# Shaping a nanobody against an SRPBCC family protein

The starting design was a nanobody that sat across several strands of an SRPBCC family protein and the loops beside them. Every structure here is a model, and every gain, loss or tie is a computed estimate rather than a measurement.

Target sequence: MPGRLRHFELRLETPLPAPIAWARILDLRAHDRLIPFTHIIEGLASADELRPGHRFVACTLLTRVGFRGRLLGFNDVMTFEEIEPPEEAHAGHARIVKSGKLVRGSIEVTVSPGRGDGAGRNENRPTPGSTVRWSQDFGLARFPGIVGLAAFAVAGPAYWVTLKRLLRG

Starting nanobody: QVQLVESGGGLVQPGRSLRLSCAASGYSRLFIIMAWYRQAPGKQRELVASITVYGDESYADSVKGRFTISRDNGKNTVYLQMNSLKPEDTAVYYCNVRRGNYWGQGTQVTVSS

Predicted complex (target, then binder):
Amino acid sequence: MPGRLRHFELRLETPLPAPIAWARILDLRAHDRLIPFTHIIEGLASADELRPGHRFVACTLLTRVGFRGRLLGFNDVMTFEEIEPPEEAHAGHARIVKSGKLVRGSIEVTVSPGRGDGAGRNENRPTPGSTVRWSQDFGLARFPGIVGLAAFAVAGPAYWVTLKRLLRG
Amino acid sequence: QVQLVESGGGLVQPGRSLRLSCAASGYSRLFIIMAWYRQAPGKQRELVASITVYGDESYADSVKGRFTISRDNGKNTVYLQMNSLKPEDTAVYYCNVRRGNYWGQGTQVTVSS
Repeated sequence: MPGRLRHFELRLETPLPAPIAWARILDLRAHDRLIPFTHIIEGLASADELRPGHRFVACTLLTRVGFRGRLLGFNDVMTFEEIEPPEEAHAGHARIVKSGKLVRGSIEVTVSPGRGDGAGRNENRPTPGSTVRWSQDFGLARFPGIVGLAAFAVAGPAYWVTLKRLLRG
Repeated sequence: QVQLVESGGGLVQPGRSLRLSCAASGYSRLFIIMAWYRQAPGKQRELVASITVYGDESYADSVKGRFTISRDNGKNTVYLQMNSLKPEDTAVYYCNVRRGNYWGQGTQVTVSS
């Protein structure tokens, strides 16, 4: 039986304009620097270099403890299937598909330019902010459901923290 | 194949309201971002409002506070509620799916005394 996919969705508000928020959250070099124990070992790029078909590999080393001379770690093999950057008043969207032997799932990213206020309440300092949504299906292909559940429980908070740090101006 | 069918246009007096609908059919994965555009005679087509599958809305400055975009994901239908209509809102209104750049045929909205 293939591993079960579990879903989480993160919503972050930022004062950054949508094109800038997009450039930051899809800067794979910044991801490489900010995620503890994880490195992008293939496919480093800034957001403006990304195209459909762009492949990248994140390697997460979970422990330094050698077991029979082996380090415990995971490769997450990812490919951008869709990438449409935001514009002034138009949301952007990206879809990333995971195709590694262990880590399965997909990521949907949207970045929406600021929101319209109700009538009469947007009179002060219209902030050109944006809303980032990071929606992910996540699973491990070869482990019992409890291990996949534990990995899922860590993944959500880790992505939340990373995305918040990427969006800090 | 993607098909977009707009409806709800018409002739109305200034200050009144209209509600436009756009029924989309085809691969639902294409409908992540849907939008309304409009084109007045002699002008370029302009974005009016957009909405994501998550319900995140965005509006052109000229319609903020008067227009509301919404969607029914179960029916792949997008709506544009247009309140406090002005003669300047007179245009052909088009439904758009950003992924693949699909367009409907448009529906005429005329705001006139």

Numbering runs sequentially along each chain, not by an antibody scheme. Binder R29, R98 and R99 faced an acidic patch formed by target E81, E82, E84, E87 and E108. Binder I32, I33, L47 and S50 lay along the target's A89–H93 stretch, while CDR2 reached the strand bearing target R133.

## CDR2 and the acidic patch

The first variant was Y54R+D56Y+R99N. Binder Y54 had rested on target E9, T110, R133 and S135, while D56 and R99 formed salt bridges with target R133 and E82, respectively. It ranked far lower than the start, with no reliable binding pose. Removing two charge pairs and putting an arginine near R133 could each have hurt.

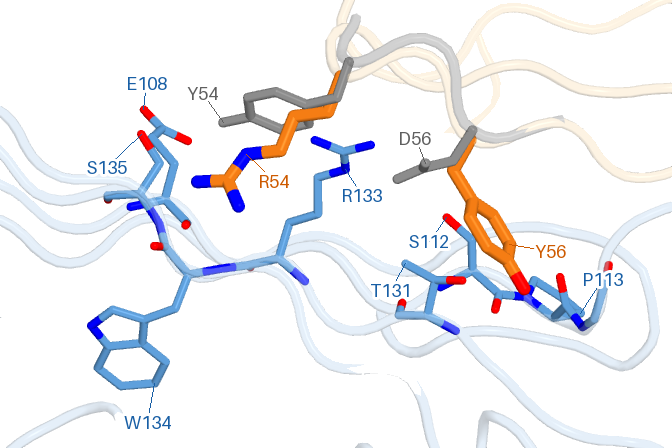
Y54R and D56Y laid onto the earlier pose near target T131, R133 and S135, with old side chains gray, new ones orange and target residues blue. Throughout, dashed lines are the polar contacts of just the one model drawn; the text goes by what most predictions agree on, which may be fewer bonds.

In E57P+S58A+R98K, the outgoing E57 had only grazed target P113–G116, and S58 had hydrogen-bonded to the backbone of target A89. R98 had contacted target E84, H90, E87 and the P85 and A91 backbones. This variant ranked far higher and became the best design so far. The pose shifted: A58 packed against target A89 and P113, K98 paired with E84, and binder Y59 gained contacts with target E123, N124 and P126. That added loop contact may explain the gain, but no single mutation can take the credit.

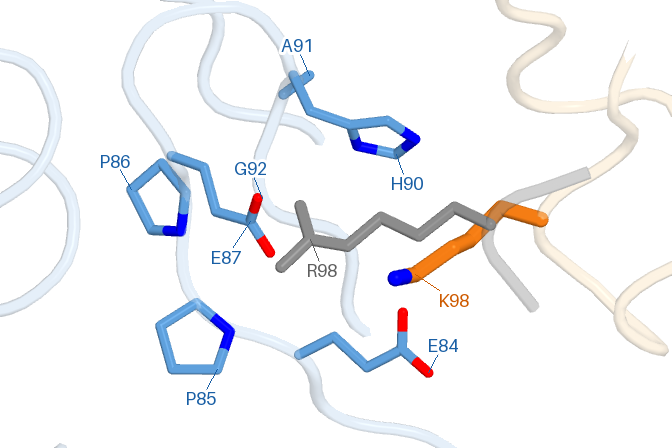
R98K beside target E84, E87 and H90.

P57V replaced the new proline, which only brushed target P113, E123 and P126. The ranking fell steeply. Valine made the same faint contacts, so these do not explain the drop; proline's rigid backbone may have helped shape CDR2.

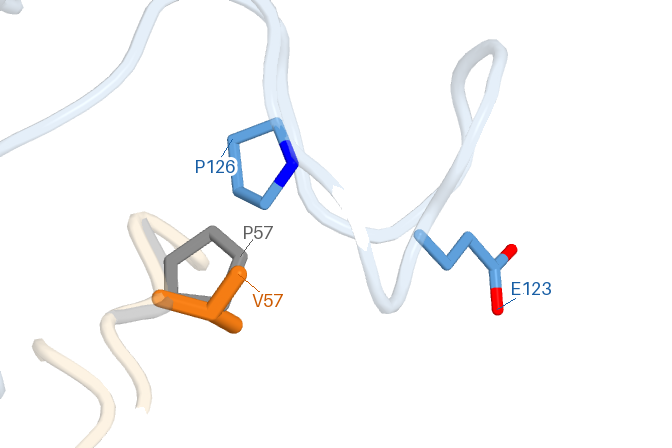
P57V near target E123 and P126.

## CDR1 and its neighbors

I32G+I33T+Y54Q changed three hydrophobic side chains. I32 had lightly touched target H93 and T110, I33 had packed against H90, A91 and H93, and Y54 against R133 and S135. The variant ranked much lower and could not be placed with confidence. Smaller or more polar replacements probably gave up too much packing surface.

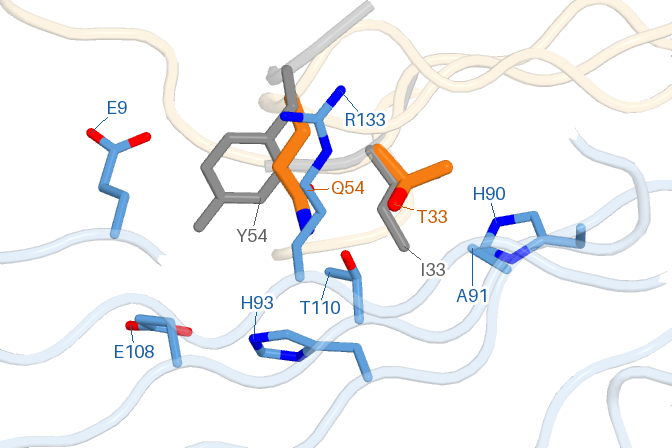
Y54Q and I33T superposed on the earlier pose, with target H90, H93 and R133.

V53I enlarged a CDR2 residue that had no stable contact with the target. The ranking was essentially unchanged, and the mutation was not kept. Isoleucine made no lasting contact either.

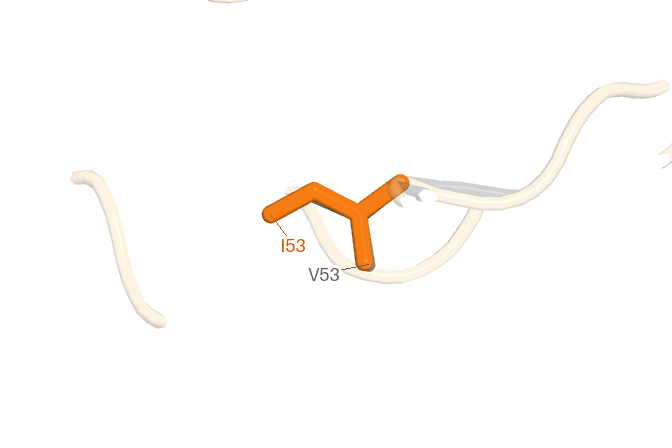
V53I, with no target residue close enough to draw.

S28D added a negative charge at a CDR1 position that also stood clear of the target. It ranked about level and was set aside. The aspartate found no partner, and although binder R99 lost its packing on target E82 and its salt bridge with E108, there was no evident cost.

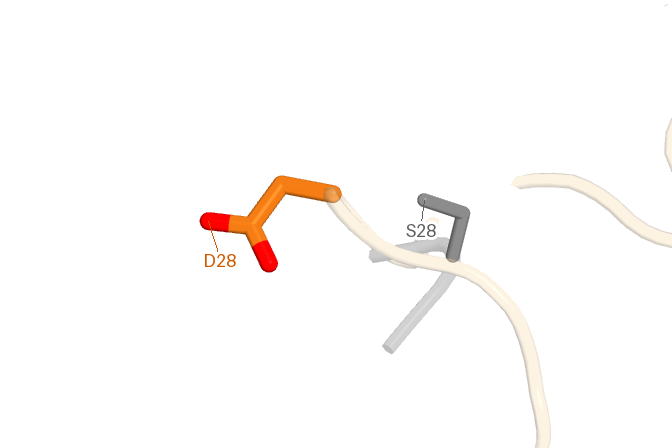
S28D, with the old binder laid onto the new pose and no target residue within drawing range.

## The A89–H93 stretch and CDR3

Next came I32V+S50F+R99H. I32 had skimmed target H93 and T110, S50 had bonded to the A89 backbone and touched H90, and R99 had paired with E82 and E108. This combination ranked far lower, yielding no dependable pose. Phenylalanine is bulky and lacks serine's hydroxyl, and histidine is mostly uncharged, so either could have been responsible.

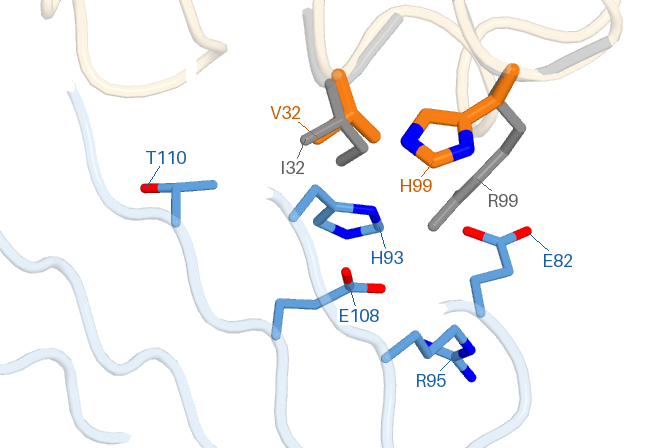
R99H and I32V laid onto the earlier pose near target E82, H93 and E108.

I33V+S50V+R99K altered the same S50 and R99, along with I33, which lay against target H90, A91 and H93. It too ranked far below the best design so far, and its pose was uncertain. Keeping a positive charge at 99 was not enough here; the lost hydroxyl, reduced packing or lysine's different geometry may each have mattered.

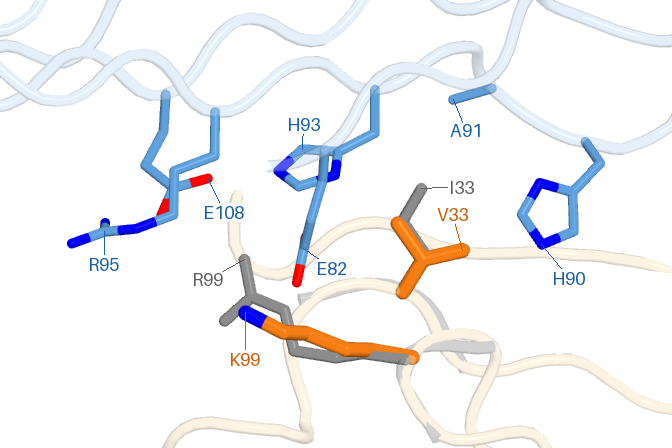
R99K and I33V overlaid on the earlier pose beside target E82, H90 and H93.

N101K changed a CDR3 residue with no persistent target contact. The variant ranked higher and was carried forward. K101 made no steady contact itself, but its neighbors rearranged. Binder K98 paired with target E82, while R99 now engaged E84, E87, H90 and the P85 and A91 backbones. The benefit was probably indirect, through loop shape or added positive charge near an acidic surface.

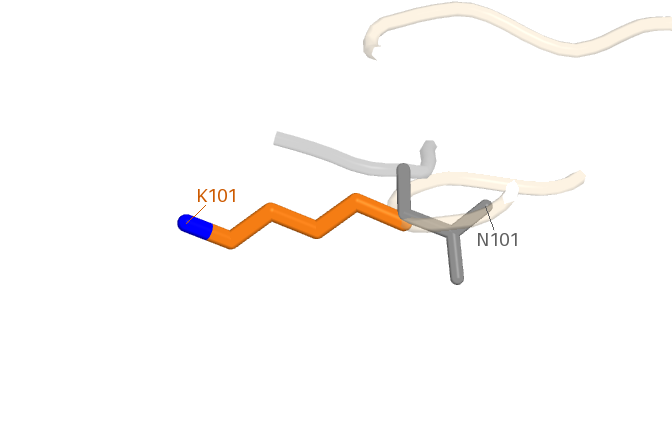
N101K, with no target residue near enough to show.

P57S+K98L replaced the proline that grazed target P113 and the lysine paired with target E82. A lower ranking followed. S57 made only faint contacts, and L98 merely brushed E82. The lost salt bridge and a looser CDR2 backbone are both plausible causes.

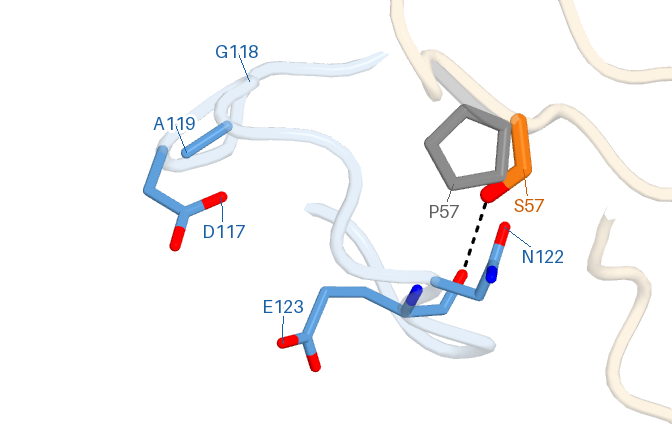
P57S near target D117, G118 and E123.

I32P removed a side chain that now packed against target H93 and E108. It ranked lower. Proline kept the H93 contact but lost E108, and its short, constrained ring may have suited CDR1 poorly.

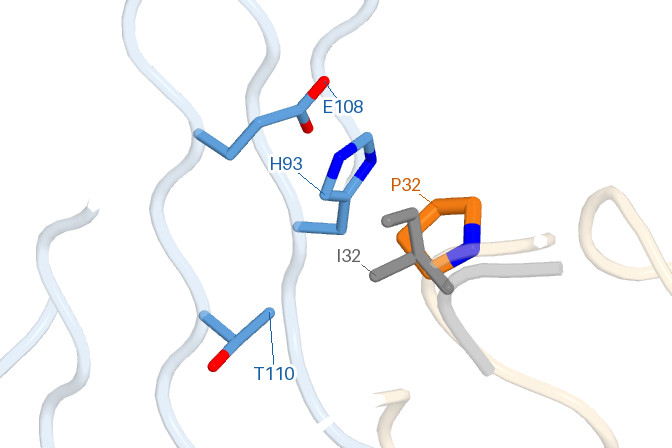
I32P beside target H93, E108 and T110.

R99E reversed the charge of the arginine that paired with target E84 and E87 and bonded to the neighboring backbone. The variant dropped far down the ranking, and no credible pose emerged. Glutamate would be repelled by this patch and cannot donate arginine's hydrogen bonds.

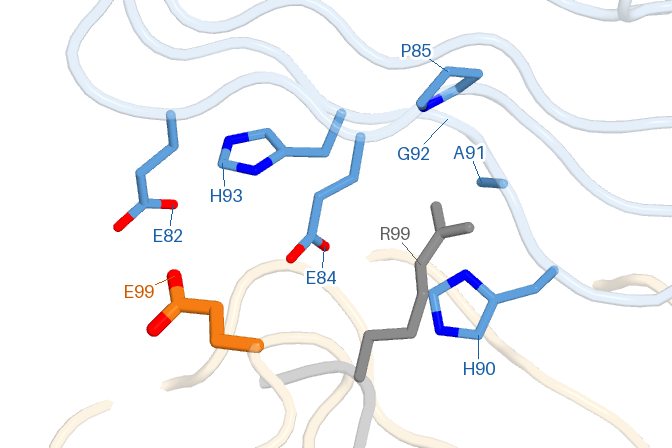
R99E laid onto the earlier pose among target E82, E84 and H90.

## The surface around target R133

Y54R was then tried alone, replacing the ring that lay on target E9, R133 and S135. It ranked below the best design so far. Arginine gained a salt bridge with E9, but lost S135 and brought its charge close to R133. The new pair apparently did not compensate for the missing ring.

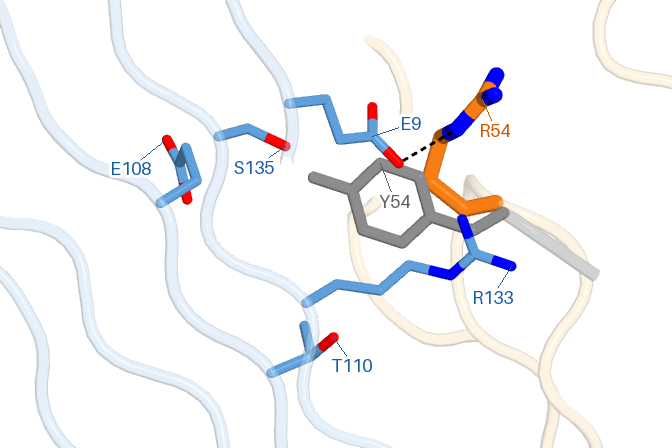
Y54R near target E9, R133 and S135.

Y54R+P57K removed the same tyrosine together with the proline next to target P113. This also ranked lower. R54 again paired with target E9, and K57 bonded to the backbone of target G118, but these polar contacts seemingly fell short of what tyrosine and proline had supplied.

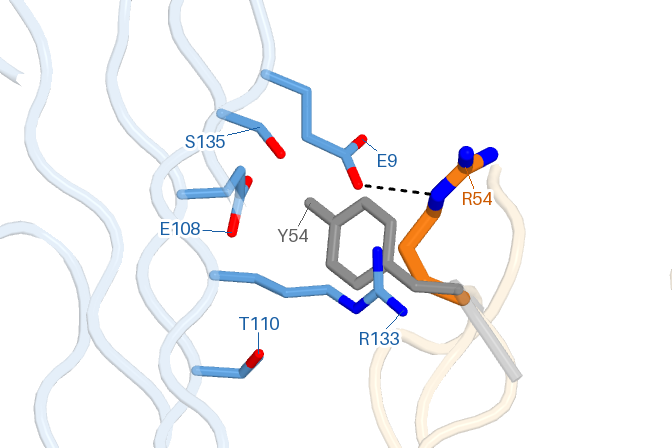
Y54R with target E9, T110 and R133.

R29N+Y54E put the opposite charge in that tyrosine's place and removed an arginine lying near the like-charged target R95. The result ranked far lower. N29 had no steady contact, and E54 touched only target R133, without a salt bridge. With either charge faring poorly at 54, aromatic packing looks the better fit, though losing R29 may have contributed.

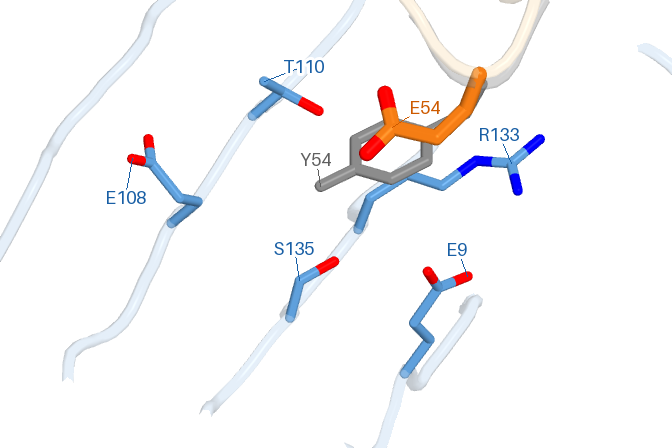
Y54E among target E9, R133 and S135.

## The backbone beside target H90

I32L+S50N changed the isoleucine on target H93 and E108 and the serine that bonded to the A89 backbone and touched H90. It ranked higher and became the best design so far. N50 kept those contacts and added a hydrogen bond to the backbone of target A91. L32 held H93 but not E108, so that contact seems dispensable. Elsewhere, binder I33 traded target H90 for G92, and K98 paired with E84 again. The amide's extra bond is a likely contributor, although neither mutation was tested alone.

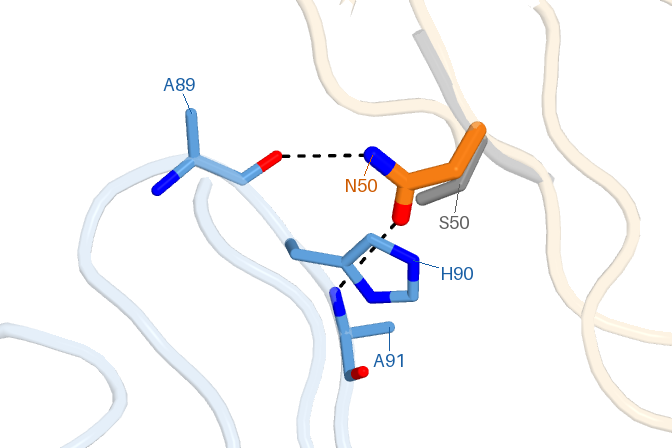
S50N beside target A89, H90 and A91.

## The assembled interface

The best design overall carried I32L+S50N+E57P+S58A+R98K+N101K. It ranked far higher than the start, with a confidently predicted interface.

Final nanobody: QVQLVESGGGLVQPGRSLRLSCAASGYSRLFLIMAWYRQAPGKQRELVANITVYGDPAYADSVKGRFTISRDNGKNTVYLQMNSLKPEDTAVYYCNVKRGKYWGQGTQVTVSS

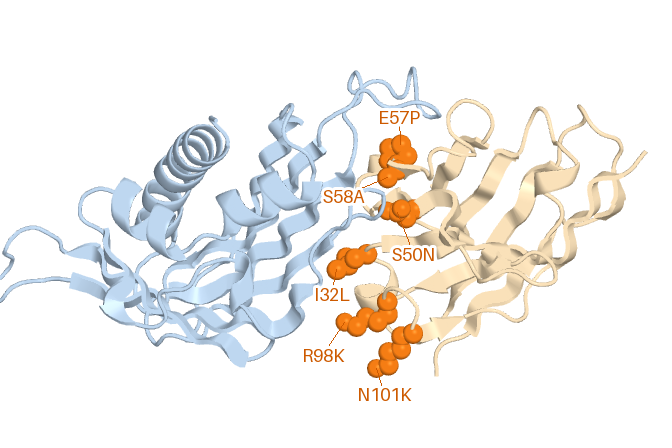
The final complex, with the target pale blue, the binder pale orange and side chains that differ from the start as orange spheres.

## What this target wants

The predictions favor a positively charged CDR3 facing target E84 and E87: arginine at binder 99, lysine at 98 and, indirectly, lysine at 101. Along target A89–H93, they favor sizable aliphatic side chains at 32 and 33 and a small hydrogen-bond donor such as asparagine at 50. Near target R133, they favor tyrosine at 54, with D56 supplying a salt bridge. Proline at 57 and alanine at 58 accompanied a pose in which Y59 lay on the target's E123–P126 loop.

The models argue most directly against negative charge at 99, arginine at 54, proline at 32 and valine at 57. Hydrophobic residues at 50 and smaller ones at 33 also fared poorly, though only in combinations. The mutations tried at 28 and 53 made little predicted difference.